# Substitutions in a minibinder against a Bacillales bis(5'-nucleosyl)-tetraphosphatase

The target was bis(5'-nucleosyl)-tetraphosphatase (symmetrical) from Bacillales incertae sedis.

Target sequence: MEALLATIEAELRAELSPKRYRHVLGVAETARNLAPRAGVPEDEAVLAALLHDRCREWPAAELEAVLRRYRDVVWLDYAPVIWHGPVASYVARERYGIENVRVLEAIYYHTTGRGAMSSLDLVLWVADYIEPGRTFPEADVARKLAETDLEAAFRYGLSRSLIELIERGEKIHPAMWQAYNAIAGRRA

Starting minibinder: MKRLLLRRLAALARALRENPGDEATKAARDAVRDALRSRFGEADPDSYIVHPDDNPNSFWGRF

In silico complex, binder last:
Amino acid sequence: MEALLATIEAELRAELSPKRYRHVLGVAETARNLAPRAGVPEDEAVLAALLHDRCREWPAAELEAVLRRYRDVVWLDYAPVIWHGPVASYVARERYGIENVRVLEAIYYHTTGRGAMSSLDLVLWVADYIEPGRTFPEADVARKLAETDLEAAFRYGLSRSLIELIERGEKIHPAMWQAYNAIAGRRA
Amino acid sequence: MKRLLLRRLAALARALRENPGDEATKAARDAVRDALRSRFGEADPDSYIVHPDDNPNSFWGRF
Repeated sequence: MEALLATIEAELRAELSPKRYRHVLGVAETARNLAPRAGVPEDEAVLAALLHDRCREWPAAELEAVLRRYRDVVWLDYAPVIWHGPVASYVARERYGIENVRVLEAIYYHTTGRGAMSSLDLVLWVADYIEPGRTFPEADVARKLAETDLEAAFRYGLSRSLIELIERGEKIHPAMWQAYNAIAGRRA
Repeated sequence: MKRLLLRRLAALARALRENPGDEATKAARDAVRDALRSRFGEADPDSYIVHPDDNPNSFWGRF
């Protein structure tokens, strides 16, 4: 495990811009800190966090080529800025030999969420939203919520992201609606 | 053609990150944005600027 993580960090440092590399390290530390309260192994949280943005800076054409190779083409109907999630999951398996389904799925869905969020999914999604380098106001709100209630932080951040996508007139990936409906379906 | 406009948008966004004060490049980017909106119905053409350092819209960089 430690040798694998060191290899991953070295490749991230070589391939990502300094700003994105610092973001990834921030997510990994935040995910490690959240993991115990969520009942998630720290090494799984760190691994998913290190890999989630592995392909973030790839050209859109390369991301599209991977999605087409795996016949995972529904993603292509949505904003290209979210394509790196599924692509990073495929790369995690193929380049690094990751077989842990919890880790692969957390990476795969990290931009959208999904209807059946695992504890690791929640840890990664929230860590990505609140890591210390995030300076937008919604991150501050979610960060305070995450001190005591990881699901509340997720509900807040997901809802704010959905509202902004709707206001921009963007299409919303089905998994993101499924994530919202899973947390919003209760009645008082 | 939409694909050519998308490639041009990405290239112009990169050029503006490298030289933010280049007014000719800004005008070219805005013309490409307008063409993507008017000719192809794109709600937010900047959603196609995948590289986060090149995207002027901080929302798209959150993903």

All structures and binding outcomes were computed, and none was measured.

## Round 1: K26R, I49L, P52E

Swapping K to R at position 26, I to L at 49 and P to E at 52 gave a weaker predicted binder than the start, which remained the running best. Binder loop residue P52 had packed against target R20, R56 and E57, whereas I49 only grazed target V81 and helical K26 made no lasting contact. The variant could not be placed reliably, so its new contacts were unknown.

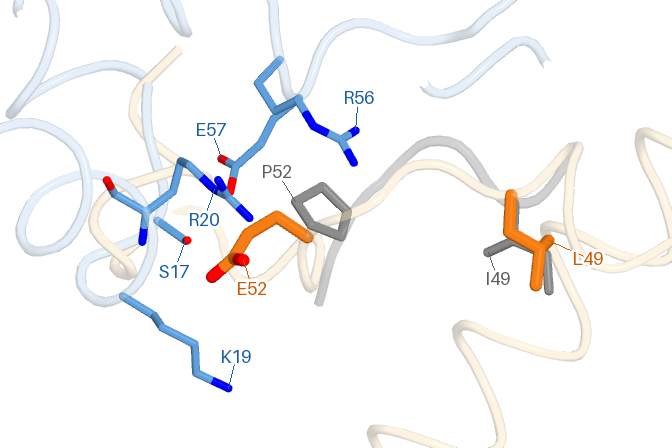
Substitutions at binder positions 52 and 49, overlaid on the earlier pose near target R20, R56 and E57, with old side chains gray, new ones orange and target residues blue. Here and below, any dashes link polar atoms that lie close in one sampled model; some don't hold up in repeat predictions, and the text doesn't count them.

## Round 2: V50F, P52L, G61R

Changing V to F at position 50, P to L at 52 and G to R at 61 weakened predicted affinity. Binder V50 had packed against target A60 and P80, and the G61 backbone had hydrogen-bonded to target R20. Larger side chains may have crowded these sites, although the resulting pose was uncertain.

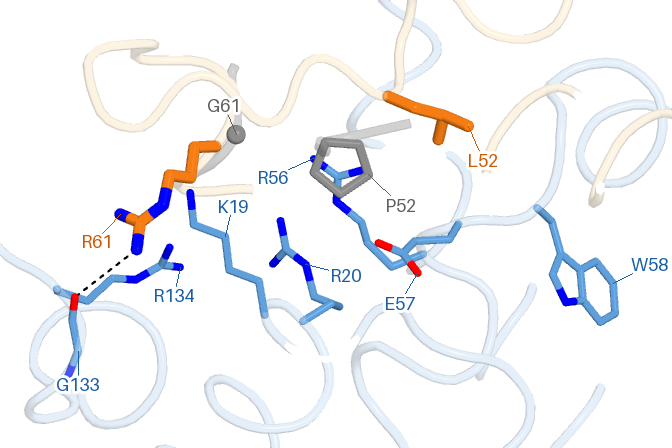
R at binder position 61 and L at 52, with target R20, R56, E57 and R134.

## Round 3: A43R, P52A, F59V

Once A to R at position 43, P to A at 52 and F to V at 59 were made, the binder was expected to grip more loosely than the running best. Binder A43 had touched target G169, and F59 had lain against target E164, L165 and R168. Valine probably covered less of that helical surface, but no dependable pose showed this.

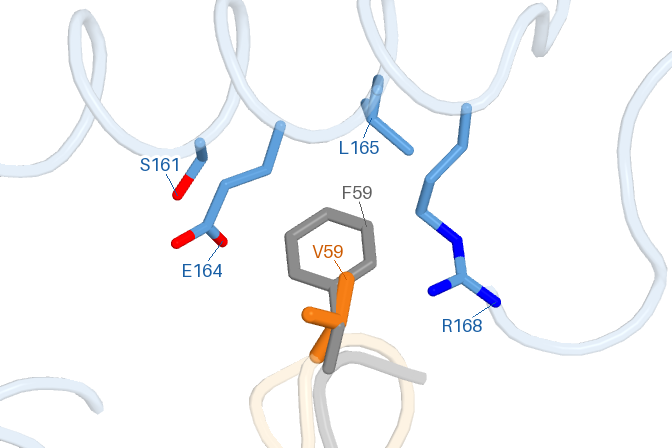
F to V at binder position 59, with target E164, L165 and R168.

## Round 4: S47A, P52R, N57E

The combination of S to A at position 47, P to R at 52 and N to E at 57 was predicted to be unfavorable for binding. Binder S47 had been marginal to the interface, while N57 had hydrogen-bonded to target R168. Arginine at 52 may have been repelled by target R20 and R56, though the binding mode was unresolved.

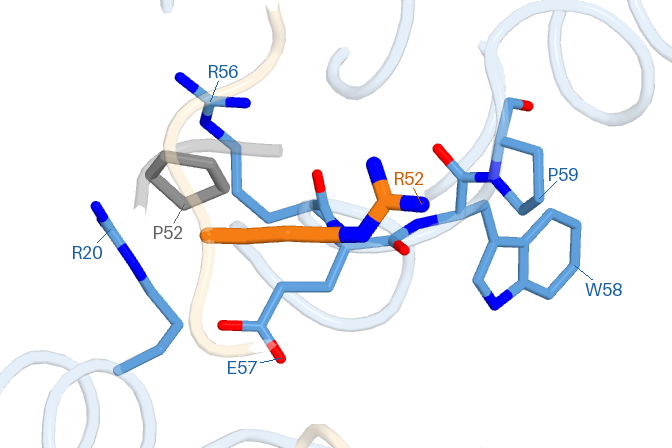
P to R at binder position 52, overlaid on the earlier pose near target R20, R56 and E57.

## Round 5: S47W, P52S, F63M

With the running best as the baseline, S to W at position 47, P to S at 52 and F to M at 63 lowered predicted affinity. The binder's terminal F63 had packed against target V81, I82 and T111. Flexible methionine may have filled this largely nonpolar site less well than a rigid ring, but the model gave no clear placement.

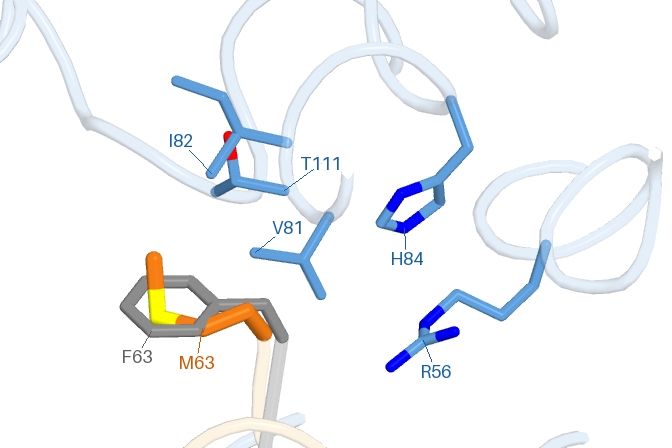
F to M at binder position 63, with target V81, I82, H84 and T111.

## Round 6: A43Y, V50I, D53E

Swapping A to Y at position 43, V to I at 50 and D to E at 53 produced a weaker predicted binder. Binder D53 had hydrogen-bonded to target S17 near the like-charged target E57, and glutamate retained that charge. All three side chains grew, but without a trustworthy pose the contacts did not explain the loss.

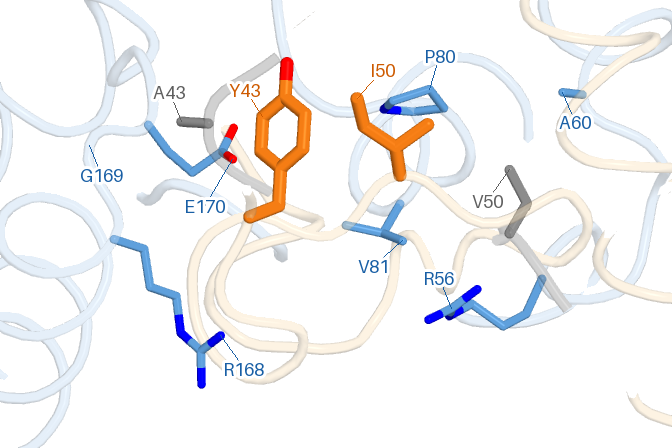
I at binder position 50 and Y at 43, overlaid on the earlier pose near target A60, P80 and G169.

## Round 7: H51N, N55F, R62W

Changing H to N at position 51, N to F at 55 and R to W at 62 greatly weakened predicted affinity. Binder H51 had rested on target E57, and N55 had only brushed target V81. Binder R62 had packed against target F136 and formed a salt bridge with target E138. Neutral tryptophan could not supply that charge pair, a plausible contributor to the loss, though the pose was uncertain.

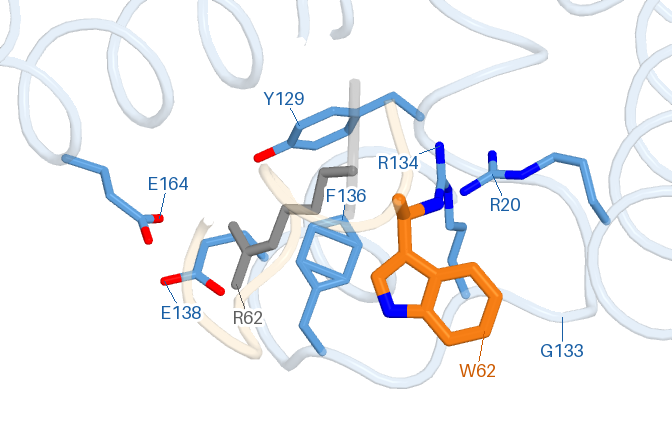
R to W at binder position 62, with target R134, F136 and E138.

## Round 8: I49W, F59D, R62F

Once I to W at position 49, F to D at 59 and R to F at 62 were made, the modelled grip was far looser than that of the running best, with no settled pose. Binder position 62 again lost its charge. Aspartate at 59 also put an acid where a ring had met target L165 and E164, probably sacrificing packing and adding repulsion.

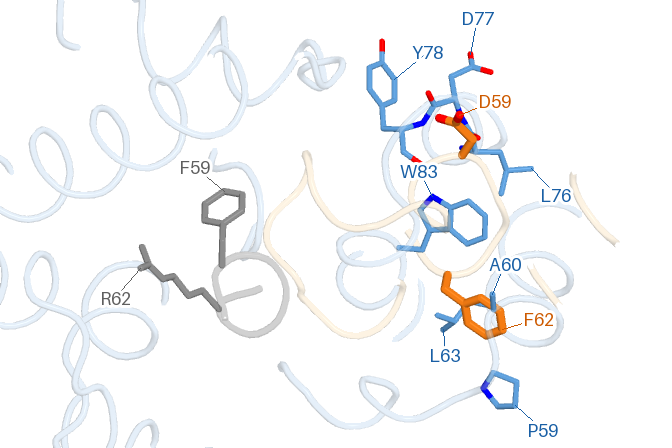
F at binder position 62 and D at 59, overlaid on the earlier pose, with target P59, A60, L63, Y78 and W83.

## Round 9: V50M, D53M, W60F

The combination of V to M at position 50, D to M at 53 and W to F at 60 was computed to be strongly unfavorable. Binder W60 had spanned target A79, V81, L165 and E170. A smaller ring may not have bridged them, and methionine at 53 was poorly suited to hydrogen-bond with target S17. No reliable structure separated these possibilities.

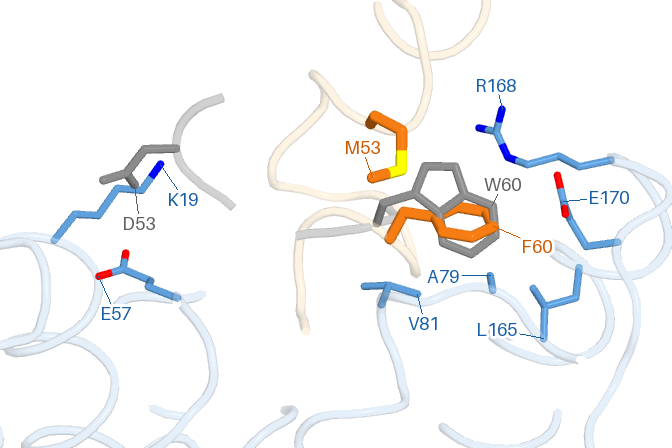
F at binder position 60 and M at 53, with target E57, A79, V81, L165 and E170.

## Round 10: I49V, F59G, R62L

Relative to the running best, I to V at position 49, F to G at 59 and R to L at 62 sharply lowered predicted affinity and left the placement uncertain. Glycine offered no side chain to target L165, and leucine no charge to target E138. Either loss could have mattered.

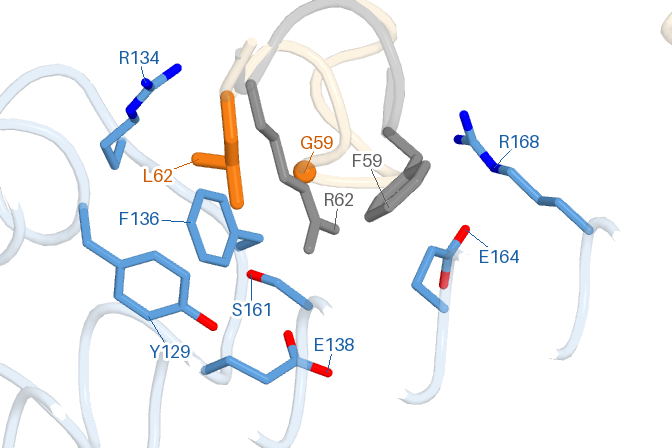
L at binder position 62 and G at 59, with target F136, E138, E164 and R168.

## Round 11: I49N, G61A, R62K

Swapping I to N at position 49, G to A at 61 and R to K at 62 gave a weaker predicted binder with no well-defined pose. The decline was smaller than in the rounds that neutralized binder position 62, consistent with lysine preserving some attraction to target E138, although the accompanying substitutions differed. Alanine may have restricted the backbone at 61.

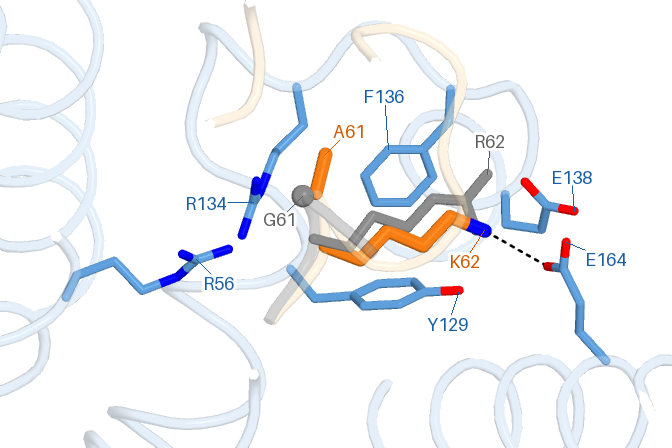
K at binder position 62 and A at 61, with target R56, R134, F136 and E138.

## Round 12: R3F, Y48H, P56I

Changing R to F at position 3, Y to H at 48 and P to I at 56 improved predicted affinity, and this design became the running best. Binder R3, in the first helix, and P56, in the loop, had made no stable target contact. Now F3 packed against target A61, E62 and A65, while I56 packed against target R20, H23 and G133 and formed a backbone hydrogen bond to R134. Binder Y48 had rested on target P80; H48 instead packed against target A61 and made a backbone-to-backbone hydrogen bond with A60.

The pose shifted. Binder L6 reached target P59, and binder R7 gained packing with target W58 and a salt bridge with E15. Binder A43 left target G169, and binder D44 lost both its salt bridge with target R168 and its unfavorable proximity to E170. Added nonpolar packing and engagement of the helix probably outweighed the losses, but no single substitution could be credited.

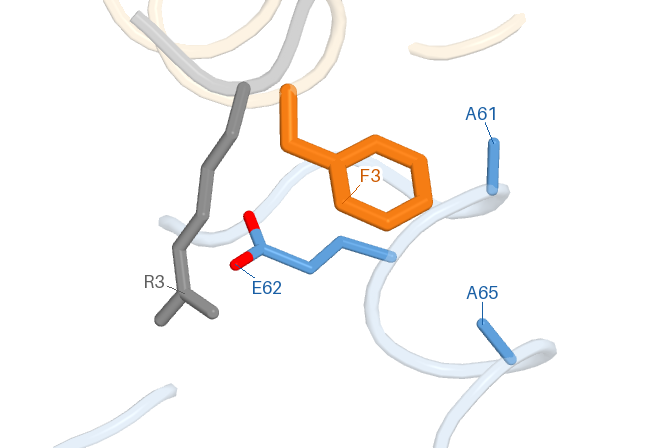
R to F at binder position 3, with the old binder overlaid on the new pose beside target A61, E62 and A65.

## Round 13: R7K, D54E, N57Q

Once R to K at position 7, D to E at 54 and N to Q at 57 were made, the binder was expected to grip far more loosely than the new running best. Binder R7 had formed salt bridges with target E15 and E62, D54 had hydrogen-bonded to target S17, and N57 to target G133 and T135. Each substitution kept its chemical class, suggesting that length and geometry mattered, though the variant's pose was unresolved.

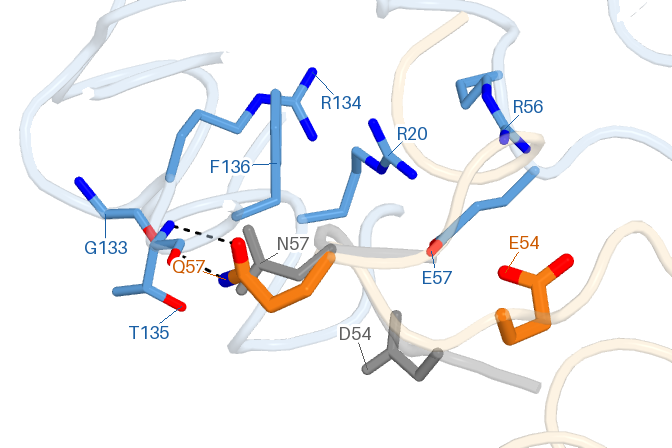
Q at binder position 57 and E at 54, with target R20, R56, G133 and T135.

## Round 14: R7V, R14K, G61I

The combination of R to V at position 7, R to K at 14 and G to I at 61 was predicted to be highly unfavorable, and no dependable placement emerged. Valine could not retain the salt bridges of binder R7, and lysine may have matched target E57 less well than binder R14 had. Branched isoleucine may have disturbed the backbone hydrogen bonds from binder G61 to target R20 and R134.

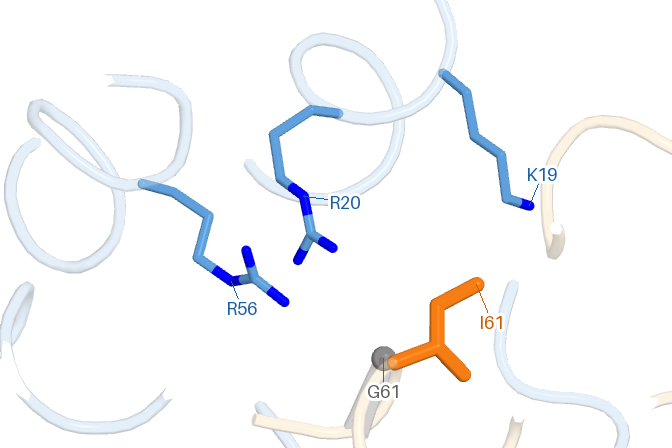
G to I at binder position 61, with target K19, R20 and R56.

## Round 15: V50I, P52E, N55E

With the running best as the baseline, V to I at position 50, P to E at 52 and N to E at 55 greatly raised predicted affinity, and all three were carried forward. Binder I50 packed against target A60, P80 and V81, as valine had. Binder P52 had lost steady contact in the shifted pose, whereas E52 packed against target V81. Position 55 held no steady contact before or after.

Elsewhere, binder H48 added a backbone-to-backbone hydrogen bond with target A61. Binder D54 left target K19 but gained a salt bridge with R56 and a backbone hydrogen bond to R20, while binder H51 lost its packing against target R56 and V81. The gain may therefore have come from reseating the loop. Both I50 and E52 had appeared in weaker predicted variants, so their value apparently depended on the pose or the accompanying substitutions.

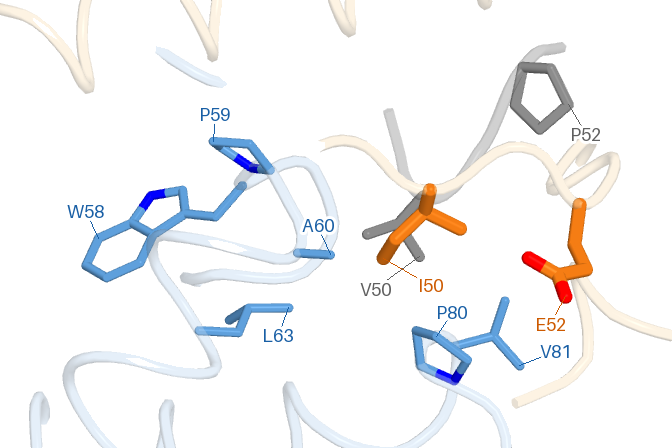
I at binder position 50 and E at 52, with target A60, P80 and V81.

## Round 16: F3L, R62Q, F63A

Swapping F to L at position 3, R to Q at 62 and F to A at 63 gave a much weaker predicted binder, which could not be placed with confidence. Binder F3 had covered target A61, E62 and A65, and F63 had packed against target I82, T111 and L165. Removing both rings and the charge facing target E138 probably weakened several anchors together.

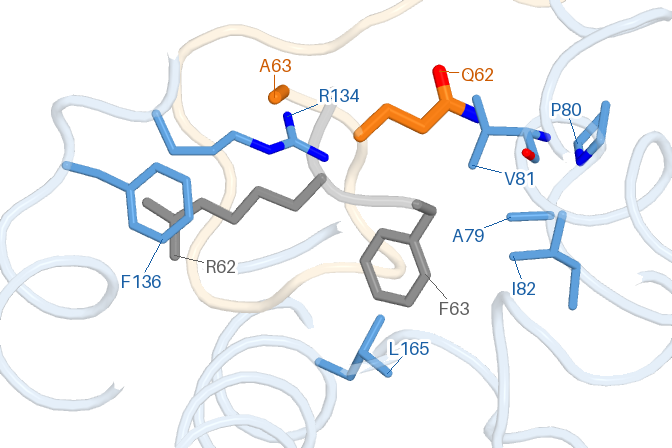
A at binder position 63 and Q at 62, overlaid on the earlier pose near target I82, F136 and L165.

## Round 17: R7F, R14Y, N57H

Changing R to F at position 7, R to Y at 14 and N to H at 57 severely weakened predicted affinity. Neutral rings could not replace the salt bridges from binder R7 and R14 to target E15, E62 and E57. Histidine may also have fitted the target G133–T135 loop less well than asparagine, though the pose was too uncertain to tell.

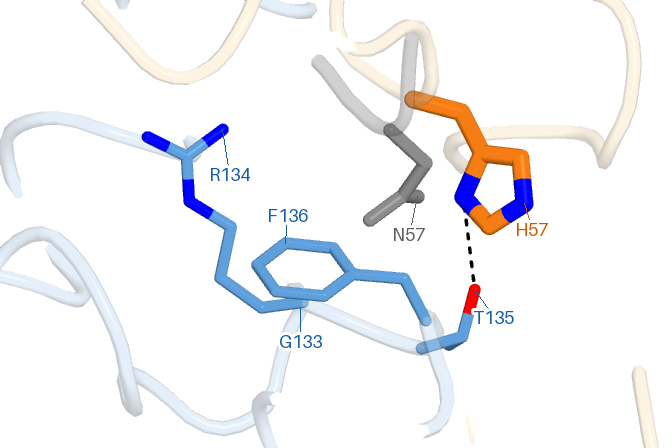
N to H at binder position 57, with target G133, R134, T135 and F136.

## Final design

The best design came from round 15 and also retained the three substitutions of round 12. It was predicted to bind far better than the start, with a confidently modelled interface.

Final sequence: MKFLLLRRLAALARALRENPGDEATKAARDAVRDALRSRFGEADPDSHIIHEDDEINSFWGRF

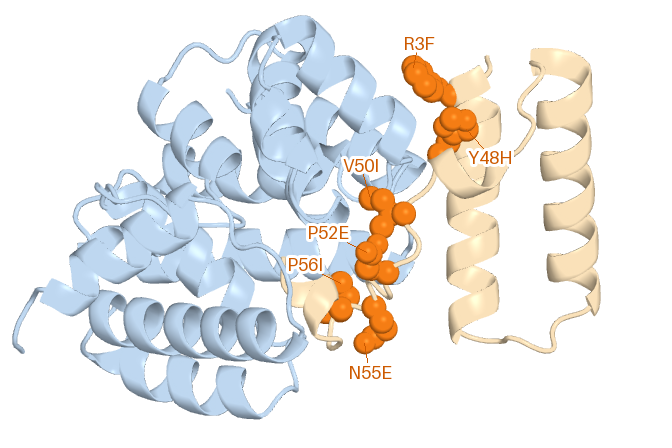
The final complex, with the target pale blue, the binder pale orange and side chains differing from the start as orange spheres.

## What the predictions favored

The predictions favored a binder that engaged this target through both its first helix and its terminal loop. On the helix, F3 and L6 supplied nonpolar packing against target P59, A61, E62 and A65. Arginines at binder positions 7 and 14 paired with target E15, E62 and E57, and binder E18 with target K19.

In the loop, the favored arrangement placed the backbone of H48 against target A60 and A61, and branched nonpolar side chains at 50 and 56 against target P80 and V81 and target R20 and H23, respectively. Short polar side chains at 54 and 57 met target R56 and T135. Aromatic rings at 59, 60 and 63 covered the surface around target V81, I82 and L165, with glycine at 61 and an arginine at 62 facing target E138. Glutamates at 52 and 55 suited this pose as part of a combined change.

The predictions disfavored variants that replaced the binder's arginines at 7, 14 or 62, even with lysine, shrank its interface rings, altered N57 or added a side chain at 61. Because every round combined substitutions, these position-specific preferences remained inferences.